Fitting a nanobody to a bacterial dehydratase

How does a protein grip a surface where oily side chains lie among charges of both signs? This site, on a putative pterin-4-alpha-carbinolamine dehydratase from bacteria, is mostly helical and mixes leucine, isoleucine and alanine with glutamate, lysine and arginine. A binder has to cover the nonpolar parts while offering polar groups something in exchange for the water they lose.

The target sequence: MATFTETQINEHLAGLEGWTTDGVAIEKRFEFDDFKAAFDFMATAAPKIDALDHHPEWTNVYNRVDVRLSSHDVGGVTERDLELAGILDRIATAQ

The starting nanobody: EVQLVESGGGLVQAGGSLRLSCAASGSTLGDFSTRWYRQAPGKQRELVASIYLLGSTKYVDSVKGRFTISRDNAENTLYLQMNSLKPEDTAVYYCWDLGLDLSLPEYWGQGTQVTVSS

The predicted pose of the binder on its target:
Amino acid sequence: MATFTETQINEHLAGLEGWTTDGVAIEKRFEFDDFKAAFDFMATAAPKIDALDHHPEWTNVYNRVDVRLSSHDVGGVTERDLELAGILDRIATAQ
Amino acid sequence: EVQLVESGGGLVQAGGSLRLSCAASGSTLGDFSTRWYRQAPGKQRELVASIYLLGSTKYVDSVKGRFTISRDNAENTLYLQMNSLKPEDTAVYYCWDLGLDLSLPEYWGQGTQVTVSS
């Protein structure tokens, strides 16, 4: 699966809100009302992430979940990262 | 509710072709990656082919060059074109979709039987 250039990543991110890139990954901070909401977001996401077989690097501190997506097998951003970004956005909006 | 309905299976002689279809409702197949799996008698279900969000495809080695996965967004339908069929391709074929429903992790069709005679 082909990796995107930074220009291509930015073109794709224009259709998403709050995602940024350093050229090798895309990142977003999700903020929730409290810890339980942040944890519920991660718990709701987990089975879909497993079904896709594409796992994020993420950290939860209080009401925040910081997410970093990349395709480690090819060393960059692929359409699988964009797909997972869209899934996480939809789950967060449903919270 | 997401529903996936496979069709196009049947009995075919080795070397023949079949085209499988998976009609989706309650979900848009073009929003996420979609897949075909198969399960032969006494074996575990195995991934056959994937088509990803932007159209890239991946195949299990045993079907490369013979099978083609495709998606028609206007008809909300996933296809598997199966050429040069072998008796080893005999299985129940299932389509798979992640779905937009947050209550379940994934969705499966009921399957369509493909039987390849030697």
């Amino acid at each position: 699966m082909a990796t995107f250039t930074e220009t291509q990543i930015n073109e794709h991110l224009a259709g998403l809100e709050g995602w940024t890139t350093d050229g090798v990954a895309i990142e977003k901070r999700f903020e929730f009302d409290d810890f339980k909401a942040a944890f519920d977001f991660m718990a709701t996401a987990a089975p879909k992430i497993d079904a896709l077989d594409h796992h994020p690097e993420w950290t939860n501190v209080y009401n925040r979940v910081d997410v970093r997506l990349s395709s480690h097998d090819v060393g960059g951003v692929t359409e699988r990262d964009l797909e997972l970004a869209g899934i996480l956005d939809r789950i967060a909006t449903a919270q | 509710e997401v529903q996936l309905v496979e069709s196009g299976g049947g009995l075919v002689q080795a070397g023949g072709s079949l085209r499988l279809s998976c009609a989706a409702s309650g979900s848009t197949l073009g929003d996420f990656s979609t897949r075909w799996y198969r399960q032969a008698p006494g074996k575990q279900r195995e991934l056959v082919a994937s088509i990803y969000l932007l159209g890239s495809t991946k195949y299990v080695d045993s079907v490369k060059g013979r099978f083609t996965i495709s998606r028609d967004n206007a008809e909300n339908t996933l296809y598997l074109q199966m050429n040069s069929l072998k008796p080893e391709d005999t299985a129940v074929y299932y389509c798979w979709d992640l779905g937009l429903d947050l209550s379940l992790p994934e969705y499966w069709g009921q399957g369509t039987q493909v039987t390849v005679s030697s």

Residues are numbered sequentially along each chain, rather than by an antibody scheme. All structures and outcomes here are computed, not measured, with each effect found by comparing scores for predicted interfaces. Each candidate adds its mutations to the best design so far and is judged against it.

1. What do Tyr52Phe and Pro105Leu do together? The nanobody's Tyr52, in CDR2, rests against target Met1, Glu79 and Arg80, while Pro105, in CDR3, meets target Pro47. The candidate scores below the starting design. Phe52 keeps the same partners and Leu105 adds target Lys48, but the nanobody's Trp96 and Glu106 lose target Ala51, and its Leu98 loses a backbone hydrogen bond to Lys48. Replacing the rigid proline may unsettle CDR3, though the missing hydroxyl could also matter.

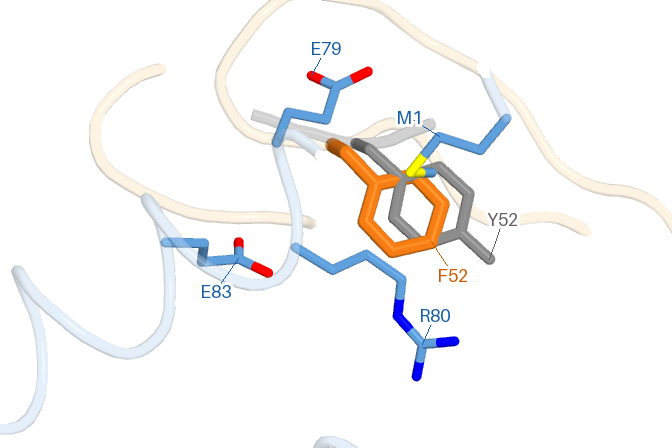
Tyr52Phe beside target Met1, Glu79, Arg80 and Glu83, with the old side chain gray, the new one orange and target residues blue. Dashes in these pictures mark polar contacts in a single prediction; the description keeps to bonds found in a majority of the models.

2. Does Phe32Tyr make a difference? This CDR1 ring lies against target Glu83, Ile87 and Arg90. The score is essentially unchanged, and the starting design stays. Tyrosine retains Glu83 and Ile87 but loses Arg90, so the hydroxyl seems to be accommodated without earning anything here.

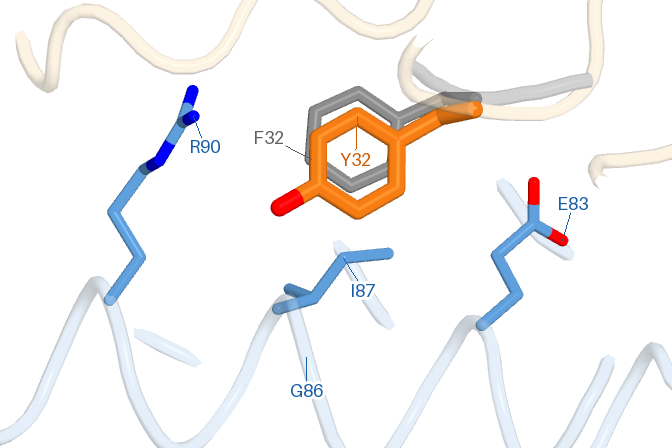
Phe32Tyr with target Glu83, Gly86, Ile87 and Arg90.

3. How does Gly55Phe fare alongside Pro105Lys? Gly55, in CDR2, makes a backbone hydrogen bond to target Glu79, and Pro105 touches target Pro47. The pair is predicted to impair binding severely. No reliable complex emerges, leaving no contacts to inspect. A bulky ring in the loop or a positive charge near target Lys48 could be responsible.

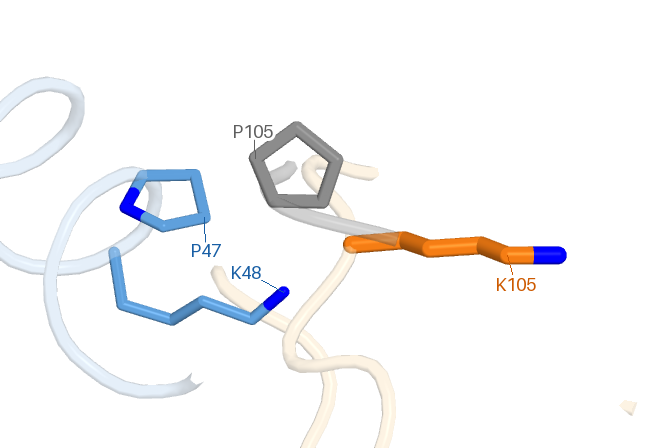
Pro105Lys with target Pro47 and Lys48.

4. What follows from Phe32Met with Trp96Phe? Phe32 covers target Glu83, Ile87 and Arg90, and Trp96, in CDR3, leans on target Ala51. This candidate is far inferior by the score, and its placement on the target is uncertain. Both mutations alter a nonpolar contact, one removing a ring and the other shrinking one, but their effects cannot be separated.

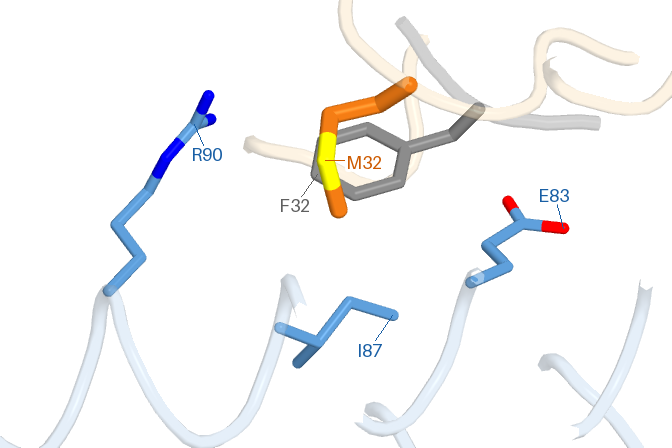
Phe32Met with target Glu83, Ile87 and Arg90.

5. What about Ser56Tyr? Ser56, in CDR2, hydrogen bonds to target Glu79. The mutant scores far below the starting design, with no dependable binding geometry. Tyrosine also carries a hydroxyl, but at the end of a large ring, probably too far out to replace the serine's.

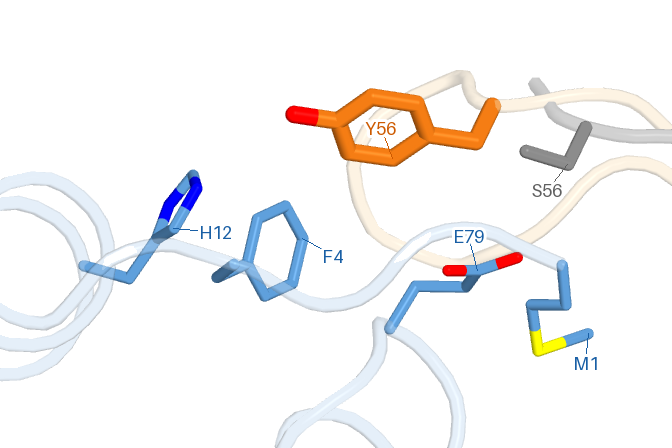
Ser56Tyr with target Met1, Phe4, His12 and Glu79.

6. What happens with Leu53Pro? The CDR2 leucine sits against target Leu82 and Glu83. The mutation is predicted to improve binding, making this the best design so far. Proline itself only grazes target Glu79 and Glu83, but the nanobody's Tyr52 now reaches Glu83, Ser56 settles against Glu79, and Leu102 meets target Ile87. Its Gly55 and Leu98 lose backbone hydrogen bonds, and Pro105 leaves target Pro47. Proline restricts the backbone, so the benefit plausibly comes from a loop shape that positions its neighbors better.

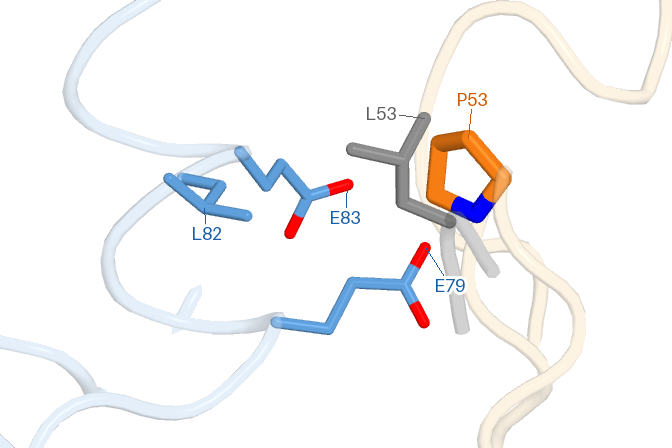
Leu53Pro with target Glu79, Leu82 and Glu83.

7. With Pro53 in place, what does Lys58Glu do? Lys58, in CDR2, holds its positive charge near target Arg80. The candidate scores above the best design so far and replaces it. Glu58 forms a salt bridge with Arg80 and touches target Met1, although the nanobody's Arg35 loses its hydrogen bond to the target's Ala51 backbone. Turning repulsion into attraction is the likely reason for the gain.

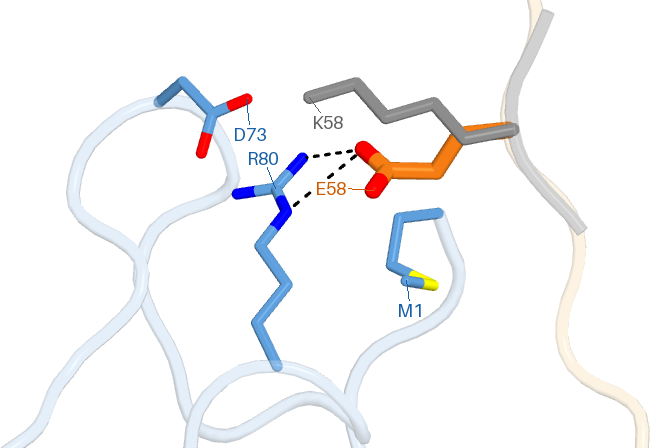
Lys58Glu with target Met1, Asp73 and Arg80.

8. How does Arg35Glu compare? Arg35, in CDR1, lies against target Leu52 and hydrogen bonds to its backbone. The score falls far below that of the best design so far. Glu35 finds no lasting partner, the nanobody's Trp96 and Glu106 lose target Ala51, and its Leu104 loses a backbone bond to target Lys48. Arginine can donate a hydrogen bond to a backbone carbonyl, which the shorter, negative glutamate cannot, and that may explain the wider loosening.

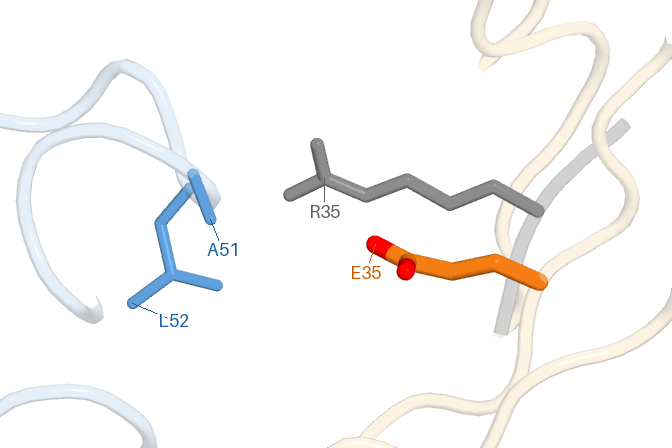
Arg35Glu with target Ala51 and Leu52.

9. What comes of combining Phe32Leu and Leu54Trp? Phe32 touches target Glu83, Ile87 and Arg90, while Leu54, in CDR2, meets target His12 and Glu79 and bonds to the latter through its backbone. The combination is inferior by the score. Trp54 spreads onto target Leu82 and Glu83, but Leu32 keeps only Ile87. The nanobody's Tyr52 and Ser56 also lose target Met1, and Ser56 gives up its backbone bond to Glu79. The lost ring, a displaced CDR2, or both may outweigh the tryptophan's extra reach.

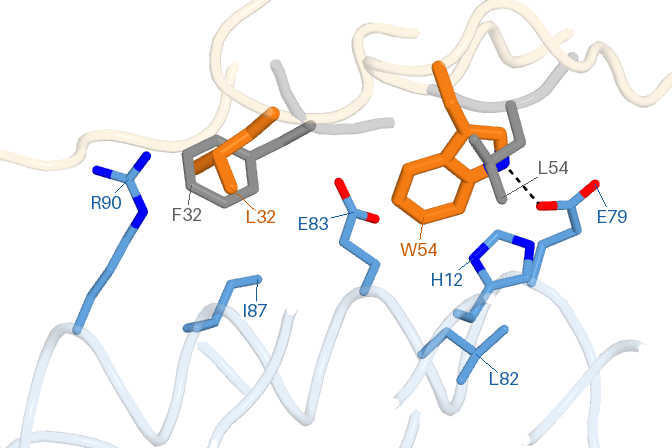
Leu54Trp and Phe32Leu with target His12, Glu79, Leu82, Glu83, Ile87 and Arg90.

10. What if Asp31Ile accompanies Phe32Tyr? Asp31, in CDR1, began with a salt bridge to target Arg90 but now has no consistent partner, and Phe32 still meets target Glu83, Ile87 and Arg90. This pair is superior by the score, and both mutations carry forward. Ile31 makes no stable contact either, while Tyr32 keeps Glu83 and Ile87 and hydrogen bonds to Arg90. That bond may help, but tyrosine alone made no difference in the starting design, so the credit cannot go to either mutation individually.

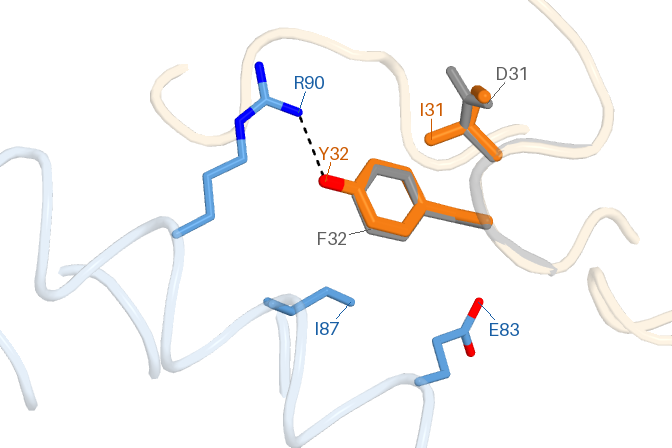
Phe32Tyr and Asp31Ile with target Glu83, Ile87 and Arg90.

11. What is the effect of Ser33Arg? This CDR1 serine hydrogen bonds to target Glu83 through both backbone and side chain. The mutation is predicted to impair binding. Arg33 gains a salt bridge to Glu83 and reaches target Leu52, yet the nanobody's Tyr32 loses Glu83, Arg35 no longer rests on Leu52, and Trp96 leaves target Ala51. The long side chain seems to win its contacts at its neighbors' expense.

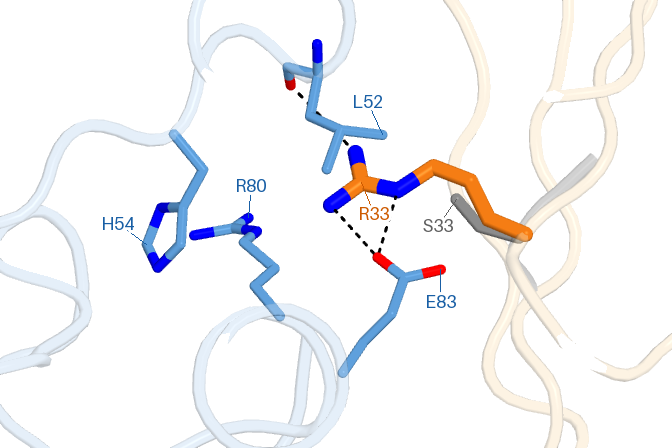
Ser33Arg with target Leu52, His54, Arg80 and Glu83.

12. Where does Arg35Tyr lead? Arg35 still rests on target Leu52 and bonds to its backbone. The candidate scores far below the best design so far, and no trustworthy arrangement of the two proteins is found. A stiff ring probably cannot reproduce arginine's flexible reach, even with a hydroxyl to offer.

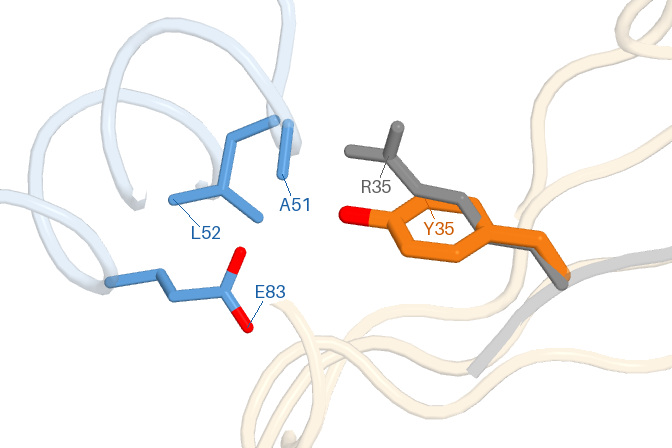
Arg35Tyr laid onto the earlier design's pose, with target Ala51, Leu52 and Glu83.

13. Does Ser56Asn change anything? Ser56 now nestles against target Glu79, with hydrogen bonds from backbone and side chain. The score holds about level, so serine stays. Asn56 lacks the backbone bond but still hydrogen bonds to Glu79 and touches target Met1. Given the tyrosine result, this position appears to suit a compact polar residue.

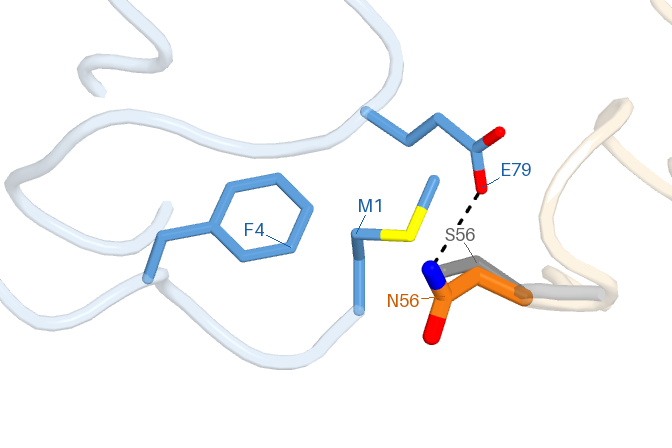
Ser56Asn with target Met1, Phe4 and Glu79.

14. How does Leu54Ser fare? Leu54 lies against target Glu79 and bonds to it through the backbone. Predicted binding is much poorer. Ser54 does hydrogen bond to Glu79, but the leucine's packing is gone, along with the nanobody's Ser56 backbone bond, Tyr32's contact with target Glu83, and Glu106's salt bridge to target Lys48. Leucine's nonpolar bulk may help seat the whole interface.

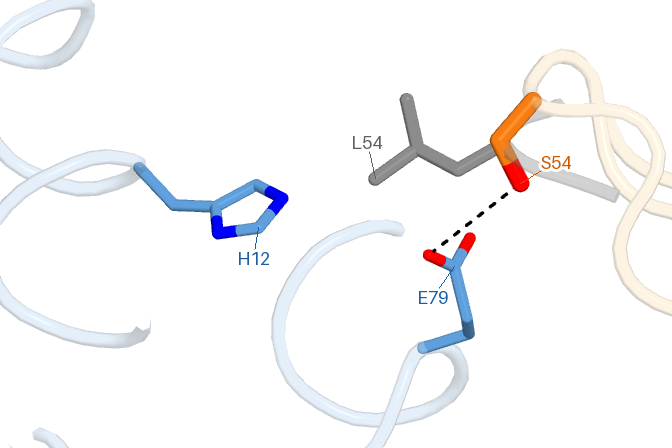
Leu54Ser with target His12 and Glu79.

15. And Arg35Ile? The arginine's partner remains target Leu52, through both packing and a backbone hydrogen bond. By the score, this candidate is far inferior. Ile35 merely brushes target Ala51. The nanobody's Tyr37, Tyr52 and Leu98 pick up interactions, but Tyr32, Trp96 and Leu102 lose their hold on target Glu83, Ala51 and Ile87, respectively. Like glutamate and tyrosine, isoleucine lacks arginine's combination of flexible length and hydrogen bond donors, the likely common cause.

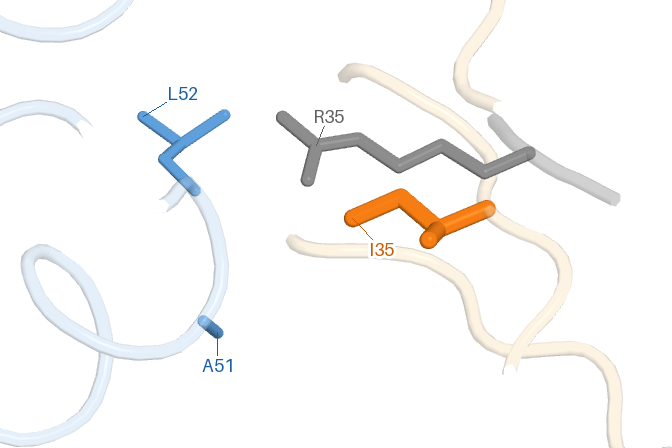
Arg35Ile with target Ala51 and Leu52.

16. What does Gly55Arg bring? At this stage Gly55 only skims target Glu79. The candidate scores about the same as the best design so far, and glycine is kept. Arg55 makes a backbone hydrogen bond to Glu79 but no salt bridge, suggesting that its side chain contributes little. In this design, at least, the position tolerates a large residue.

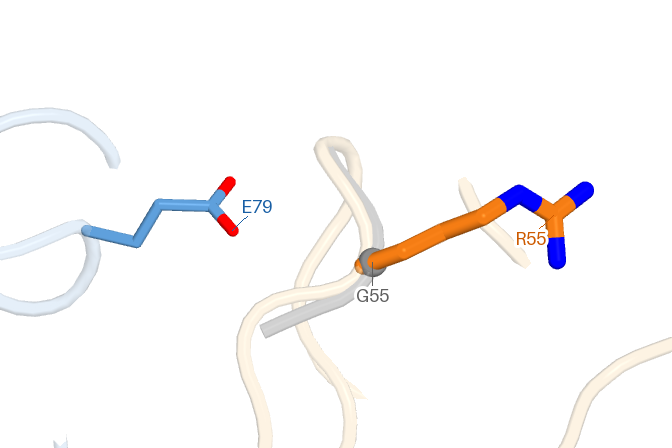
Gly55Arg with target Glu79.

The best design overall is candidate 10, carrying Asp31Ile, Phe32Tyr, Leu53Pro and Lys58Glu. It scores far above the start, and its interface is predicted with confidence.

Its sequence: EVQLVESGGGLVQAGGSLRLSCAASGSTLGIYSTRWYRQAPGKQRELVASIYPLGSTEYVDSVKGRFTISRDNAENTLYLQMNSLKPEDTAVYYCWDLGLDLSLPEYWGQGTQVTVSS

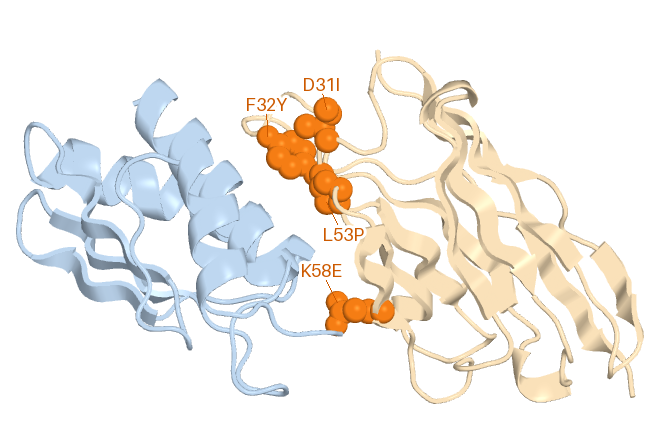
The whole final complex, with the target pale blue, the nanobody pale orange and side chains that differ from the start as orange spheres.

So what does this target want? Around target Glu79 and Arg80, the predictions favor a CDR2 with Tyr52 lying across the surface, proline at 53, leucine at 54, a compact hydrogen bonder at 56 and a negative charge at 58. In CDR1, they favor an aromatic ring at 32 over target Glu83 and Ile87, a small serine at 33 bonding to Glu83, and arginine at 35 reaching the target's Leu52 backbone. CDR3 completes the modelled interface, with Trp96 on target Ala51, Leu98 and Leu102 on target Ile87, and Leu104's backbone and Glu106's charge engaging target Lys48, though these residues were never tested individually.

The predictions argue against a positive charge facing target Arg80, replacing the nanobody's Arg35, shrinking its Leu54 to serine, or putting arginine at 33 or tyrosine at 56. They also counsel against judging a mutation by its own contacts alone, because what its neighbors gain or lose often appears to matter more.